Designing a nanobody against ribosomal protein bS6

The target is small ribosomal subunit protein bS6 from Alphaproteobacteria: MALYEHIFIVRPDVSPAQMESLLEETKALIEEKGGKTGKIEYWGLRNLSYRINKSRKGHYGLIDIDAEADVINELERLQRLSEDVIRHMTLRVEAHTEEPSAILTKKDDRRGRRERN

The starting nanobody, numbered sequentially along its chain, is: QVQLQESGGGLVQPGGSLRLSCAASGRSFDVFTMGWFRQAPGKGREFVASISSGGSSTDYTDSVKGRFTISRDNAKNTMYLQMNNLKPEDTATYYCARRAFGIKISAVEGLDHWGQGTQVTVSS

In silico complex, binder last:
């Protein structure tokens, strides 16, 4: 068992409700395989800040995970097979924070303004 | 731990109707997109219909639109396929499947659980 932060980005033409359903699906998948989830956050539709090729966007989601490494490996394998997932990243961490991520604790003006990139 | 079991297949005359059921065991049926696929002899499995976790979004392959209706009852952990105006071309083994991750179901890749299949035969 180890602690992870898992971030995945979903194609922009899904709805926010569909993204929230994917987060619930991800939680269920992890628990089915013997893991536990902590914080689950939807960060909204945002520009892909590492891209120059155009103003591509994606729905960002974060899930804190407490699981065996093979649960993480299988989740990532399934996400690589999905046509909906643009990118994913998993970091092994020392602890999960209880506080909401900083991106959510600032006043959210991104709904009326596009993020640069 | 997740198992899917189809039922309701059989022999039917052209123009007839059948209702297939897919019973799911395990937790969290209500959070996964589900679908129906079919496989005719000598062919690969092809998409028939899908339904979102809450039941509000459905999709169908063109050849069944207007004749087949997918639905689900999350309280009973069951998905259904109502098949009306059946044609000989609908003869196949029908499978229910669960999407491993994501919303779009258009191919067999990325489906993590399959039922054993139920035979539908439309014979004149």
């Amino acid at each position: 068992m180890a602690l992870y932060e898992h971030i995945f980005i979903v194609r922009p033409d899904v709805s926010p409700a569909q993204m929230e359903s994917l987060l619930e699906e991800t939680k269920a998948l992890i628990e089915e395989k013997g893991g536990k989830t902590g914080k689950i956050e939807y960060w909204g539709l945002r520009n892909l800040s590492y891209r120059i090729n155009k103003s591509r966007k994606g729905h960002y989601g974060l899930i804190d995970i407490d699981a065996e490494a093979d649960v993480i490996n299988e989740l990532e394998r399934l996400q690589r097979l999905s046509e909906d997932v643009i990118r994913h990243m998993t970091l092994r961490v020392e602890a999960h924070t209880e506080e909401p991520s900083a991106i959510l604790t600032k006043k959210d003006d991104r709904r009326g303004r596009r993020e640069r990139n | 731990q997740v198992q899917l079991q189809e039922s309701g297949g059989g022999l039917v005359q052209p123009g007839g109707s059948l209702r297939l059921s897919c019973a799911a065991s395990g937790r969290s049926f209500d959070v996964f997109t589900m679908g129906w696929f079919r496989q005719a002899p000598g062919k690969g499995r092809e998409f028939v219909a899908s339904i979102s976790s809450g039941g509000s979004s459905t999709d169908y392959t063109d050849s069944v639109k207007g004749r087949f209706t997918i639905s689900r009852d999350n309280a009973k952990n069951t998905m259904y396929l109502q098949m009306n105006n059946l044609k000989p071309e609908d003869t196949a083994t029908y499978y229910c499947a669960r999407r491993a991750f994501g919303i779009k179901i258009s191919a067999v890749e990325g489906l993590d659980h399959w039922g054993q299949g139920t035979q539908v035969t439309v014979s004149s």

All structures and binding effects here are computed rather than measured.

The first step, F101K, changes a CDR3 phenylalanine that rests against the target's F8, L22, Q79 and V85. Is the variant predicted to bind better than the starting design? No, far worse, and the model cannot place it reliably. A charged lysine probably makes a poor substitute for a ring among mostly nonpolar neighbors.

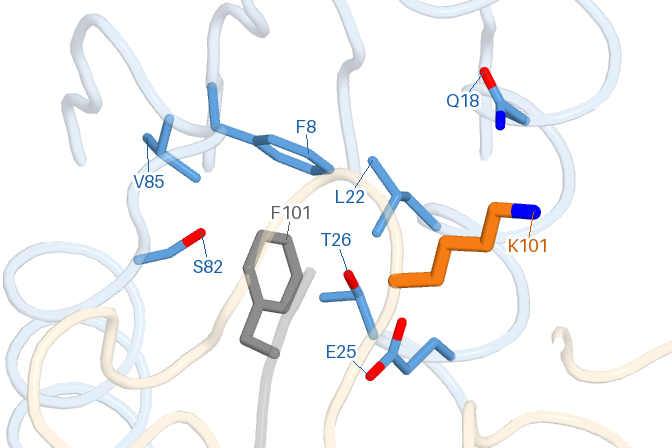
F101K overlaid on the earlier pose near target F8, L22 and V85, with the old side chain gray, the new one orange and target residues blue. Each close-up shows one of several predicted models, with close polar atoms joined by dashes; the text counts only contacts that most of the models share.

G110Y adds a ring to CDR3 where glycine only grazes the target's L81. Predicted gain, loss or wash? A wash. The tyrosine lies against target L81 and E83, and binder I103 gains contact with target D84, but binder K104 loses its backbone hydrogen bond to D84. These changes may offset each other, and glycine stays.

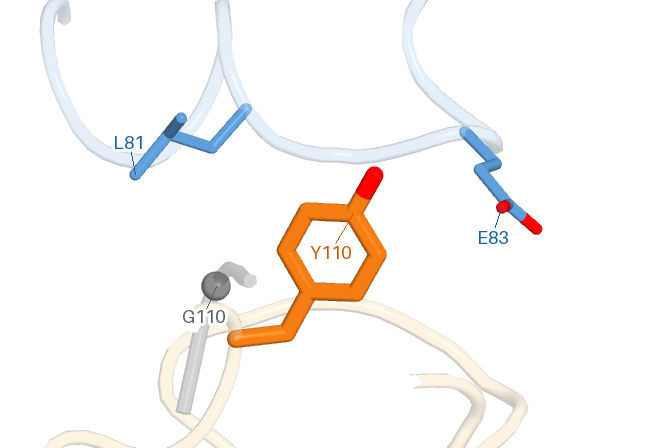
G110Y beside target L81 and E83.

In CDR1, F32 lies against the target's helical E25, A28 and L29. Is predicted binding preserved with F32Y? No, it is reduced, and the pose becomes uncertain. Tyrosine adds only a hydroxyl, which may crowd the helix or be shielded from water without a partner.

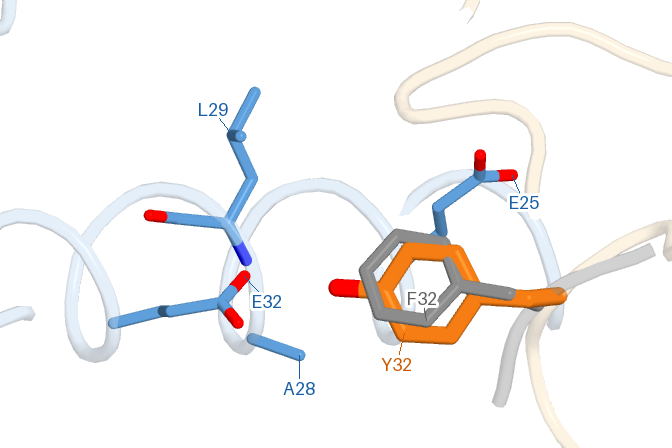
F32Y beside target E25, A28 and L29.

G102, in CDR3, brushes the target's L22, E25, S82 and D84. What does G102P do to predicted binding? It impairs it severely, leaving no dependable pose. Proline adds bulk, restricts the backbone and lacks an amide hydrogen, any of which could disturb this part of the loop.

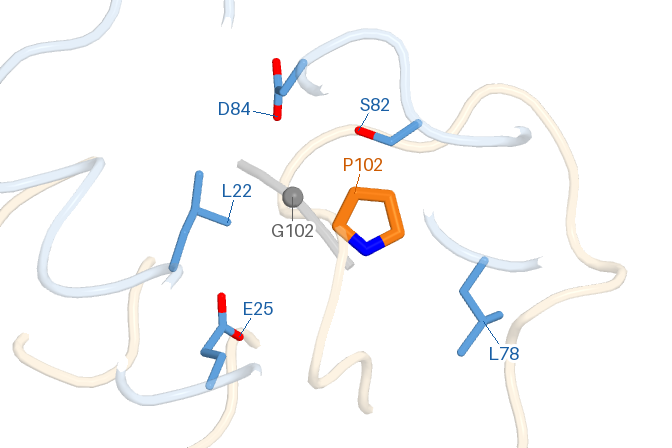
G102P among target L22, E25, S82 and D84.

I103, in CDR3, contacts the target's V14, Q18 and L22, and its backbone hydrogen-bonds to D84. Suppose someone claims that I103K binds better. Does the model agree? No, it is about equal. The lysine makes no lasting contact with the target, and binder K104 loses its backbone bond to D84. The contacts do not explain why these losses cost so little. The starting design remains the running best.

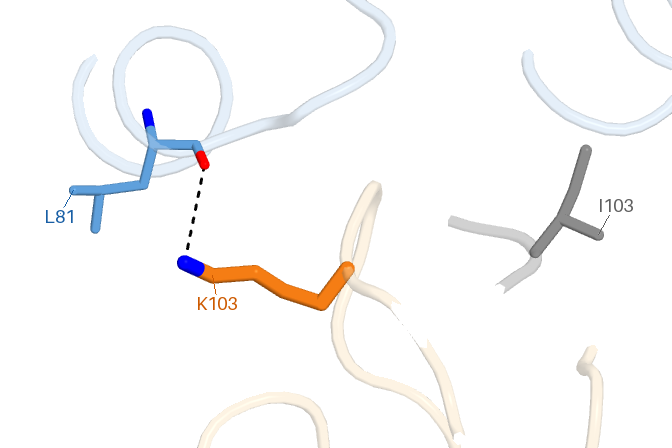
I103K near target L81, with the old binder overlaid on the new pose.

R98H replaces the CDR3 arginine that forms a salt bridge with the target's E32. Is a gain, a loss or a wash expected? A loss, with no reliable pose. Histidine is shorter and mostly uncharged at neutral pH, so it probably cannot maintain the bridge.

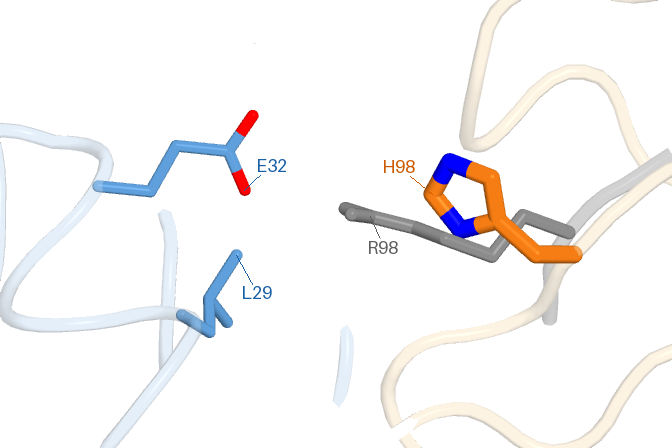
R98H near target L29 and E32.

K104, in CDR3, hydrogen-bonds through its backbone to the target's D84. Does K104R preserve modelled binding? Yes, essentially unchanged. The arginine forms salt bridges with target E83 and D84, but also presses against the positively charged target R11. Repulsion may cancel the attraction, and lysine is retained.

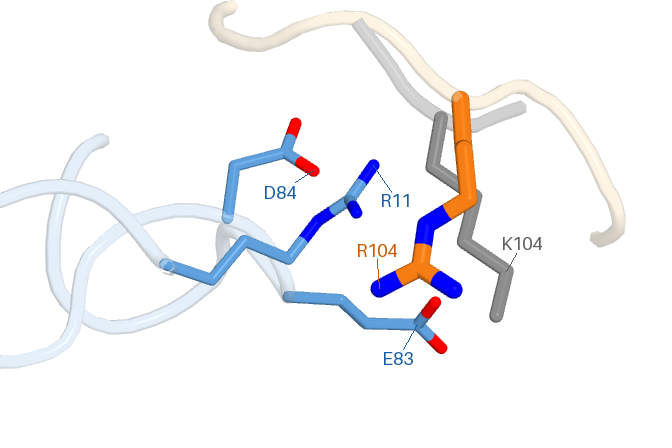
K104R among target R11, E83 and D84.

V31, in CDR1, sits against the target's E25. How does V31P affect predicted binding? It weakens it, and no trustworthy pose emerges. Proline may bend the loop and shift the binder's neighboring F32.

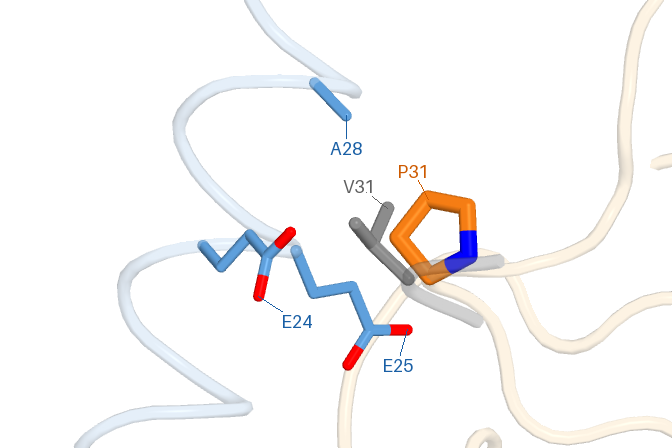
V31P near target E24, E25 and A28.

I103L rearranges the branching of the side chain that touches the target's V14, Q18 and L22. Is this variant a better predicted binder than the running best? Yes, and it becomes the new running best. Leucine keeps those contacts and the backbone bond to target D84, and now also packs against D84. Binder F101 gains contact with target E25 and S82, although binder K104 loses its backbone bond to D84. Branching farther from the backbone may let the loop settle more snugly.

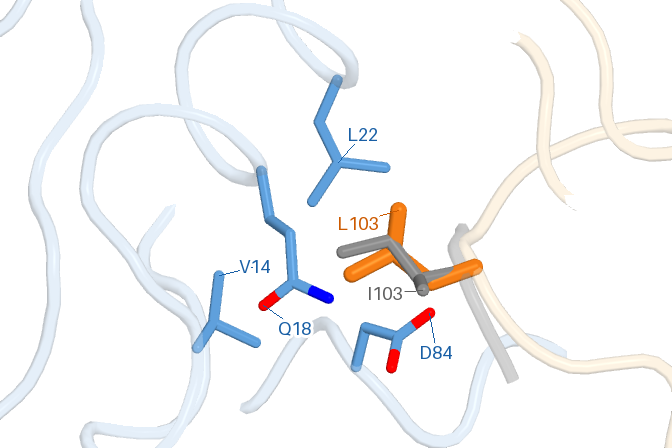
I103L among target V14, Q18, L22 and D84.

With L103 in place, R99Q removes a CDR3 charge that only skims the target's E25, L81 and S82. Does the model give a gain, a loss or a wash? A large gain, so the running best now carries both mutations. The glutamine itself holds no steady contact with the target. Instead, binder A100 reaches target L29, binder S106 hydrogen-bonds to the backbone of target L81, and the backbone of binder E109 bonds to target R77. Binder F101 gives up contact with target E25 and L29. The benefit seems indirect, perhaps because a smaller, neutral side chain lets CDR3 seat differently.

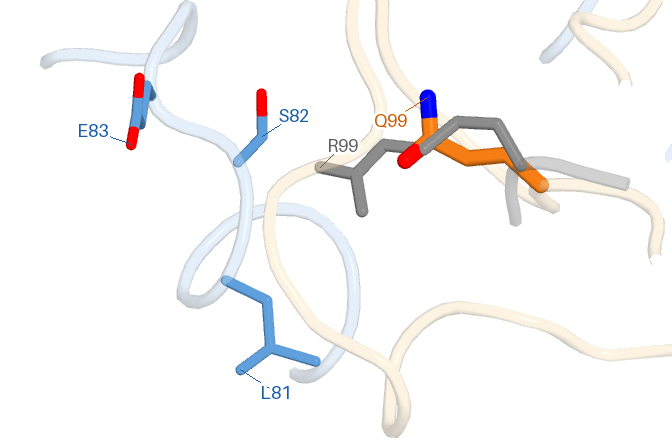
R99Q near target L81, S82 and E83.

In this running best, the backbone of G102 hydrogen-bonds to the target's E25. Is predicted binding preserved with G102L? No, it is greatly reduced. Leucine contacts target S82, while binder F101 leaves target F8, S82 and V85 for L29 and L75 and makes its own backbone bond to E25. Together with the proline result, this suggests that the position needs glycine's small size or flexibility to keep the neighboring ring in place.

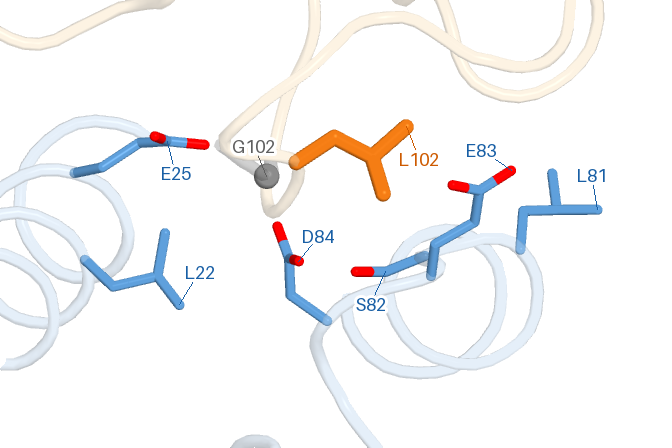
G102L among target L22, E25, S82 and D84.

G110Y now enters a loop carrying Q99 and L103, where the glycine lightly touches the target's L78 and L81. What is its computed effect on binding? A severe impairment. Tyrosine rests on target L81, but binder S106 loses its bond to that residue. Binder A100 leaves target L29, and binder F101 gains L29 while losing F8. The reseated loop apparently has less room for a ring, so a mutation that is neutral in one background can be costly in another.

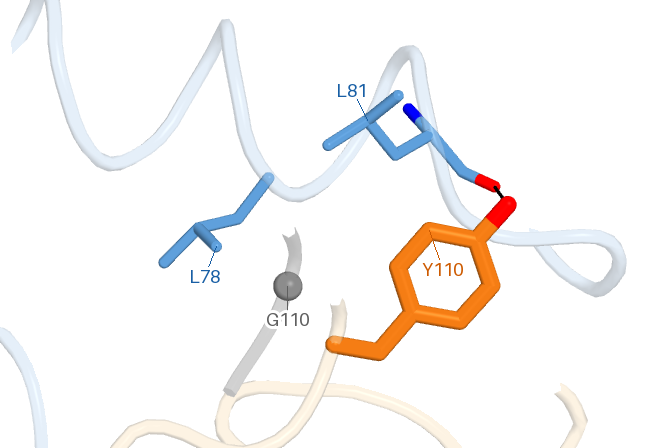
G110Y beside target L78 and L81.

F101K is likewise repeated, now with the phenylalanine nestled among the target's F8, L22, L78, Q79, S82 and V85. Would the model support a claim that lysine binds better here? No, it binds far worse. Lysine forms a salt bridge with target E25 and a hydrogen bond with T26, and still touches L78 and Q79, but loses the ring's other partners. The binder's A100 contact with target L29 and E109 bond to target R77 also disappear. New polar bonds seem unable to repay the lost hydrophobic packing.

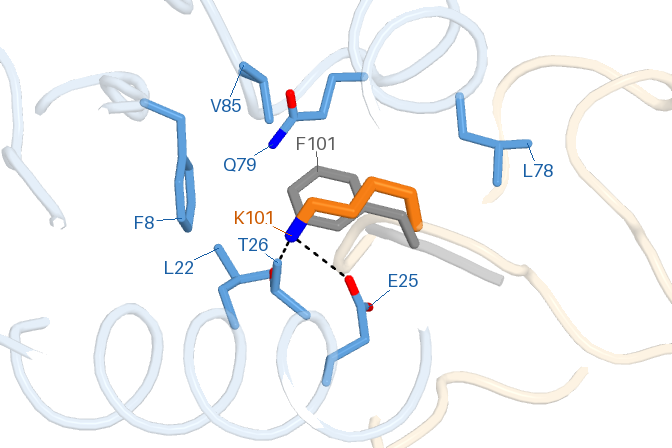
F101K among target F8, L22, E25, T26 and V85.

F101Y keeps an aromatic ring in the same pocket and adds a hydroxyl. Gain, loss or wash in predicted binding? A loss. Tyrosine hydrogen-bonds to target T26 and Q79 and still packs against L22 and L78, but meets L29 in place of F8, S82 and V85. The binder's A100 contact with target L29 goes, as do its S106 and E109 hydrogen bonds. The hydroxyl probably draws the ring toward polar partners and unsettles the loop.

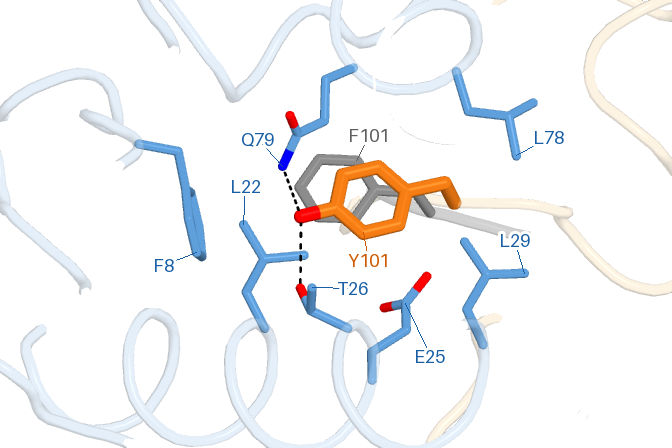
F101Y among target F8, L22, T26, L29 and Q79.

A107, in CDR3, makes only faint contact with the target's L81. Is modelled binding preserved with A107I? No, it is reduced. Isoleucine packs against L81, but binder S106 loses its hydrogen bond there and binder A100 leaves target L29. As with the tyrosine at binder position 110, added bulk beside L81 seems to displace more useful contacts.

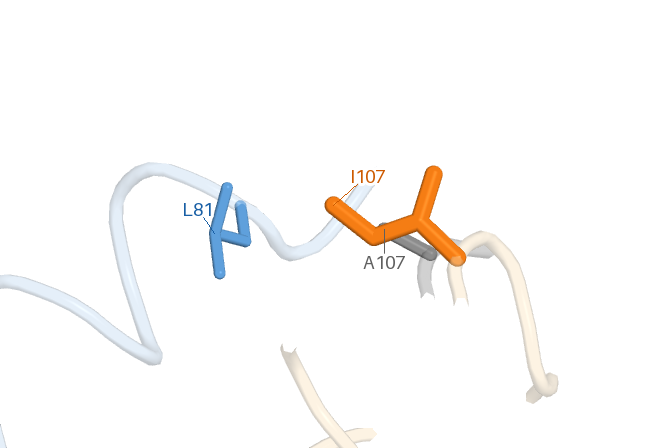
A107I beside target L81.

The overall best design carries R99Q and I103L, has a confidently modelled interface, and is predicted to bind far better than the start: QVQLQESGGGLVQPGGSLRLSCAASGRSFDVFTMGWFRQAPGKGREFVASISSGGSSTDYTDSVKGRFTISRDNAKNTMYLQMNNLKPEDTATYYCARQAFGLKISAVEGLDHWGQGTQVTVSS

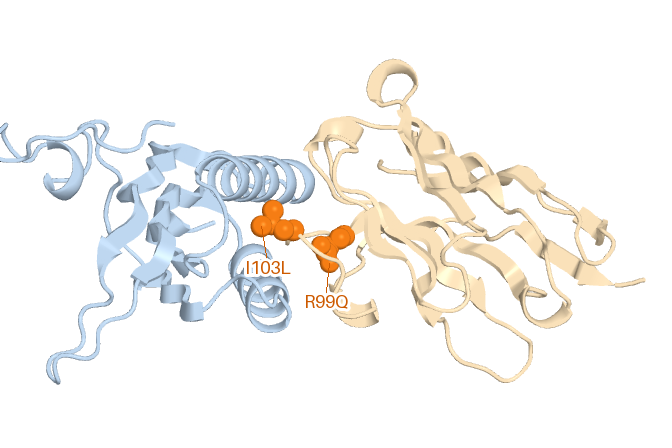
The final complex, with the target pale blue, the binder pale orange and the side chains that differ from the start shown as orange spheres.

The predictions favor a binder whose CDR3 places phenylalanine at 101 in the largely nonpolar pocket around target F8, L22, L78 and V85, with neither a charge nor an added hydroxyl. Beside it, they favor glycine at 102, leucine at 103 against target V14, Q18 and L22, and glutamine over arginine at 99. Binder R98 supplies a positive charge for target E32, and A100 covers target L29 and L78, while S106 and E109 hydrogen-bond to target L81 and R77. In CDR1, phenylalanine at 32 suits the helix at target E25 and A28 better than tyrosine does. The predictions argue against proline at binder positions 31 and 102, and against bulky side chains at 102, 107 and 110, where a new contact can cost the fit of the surrounding loop.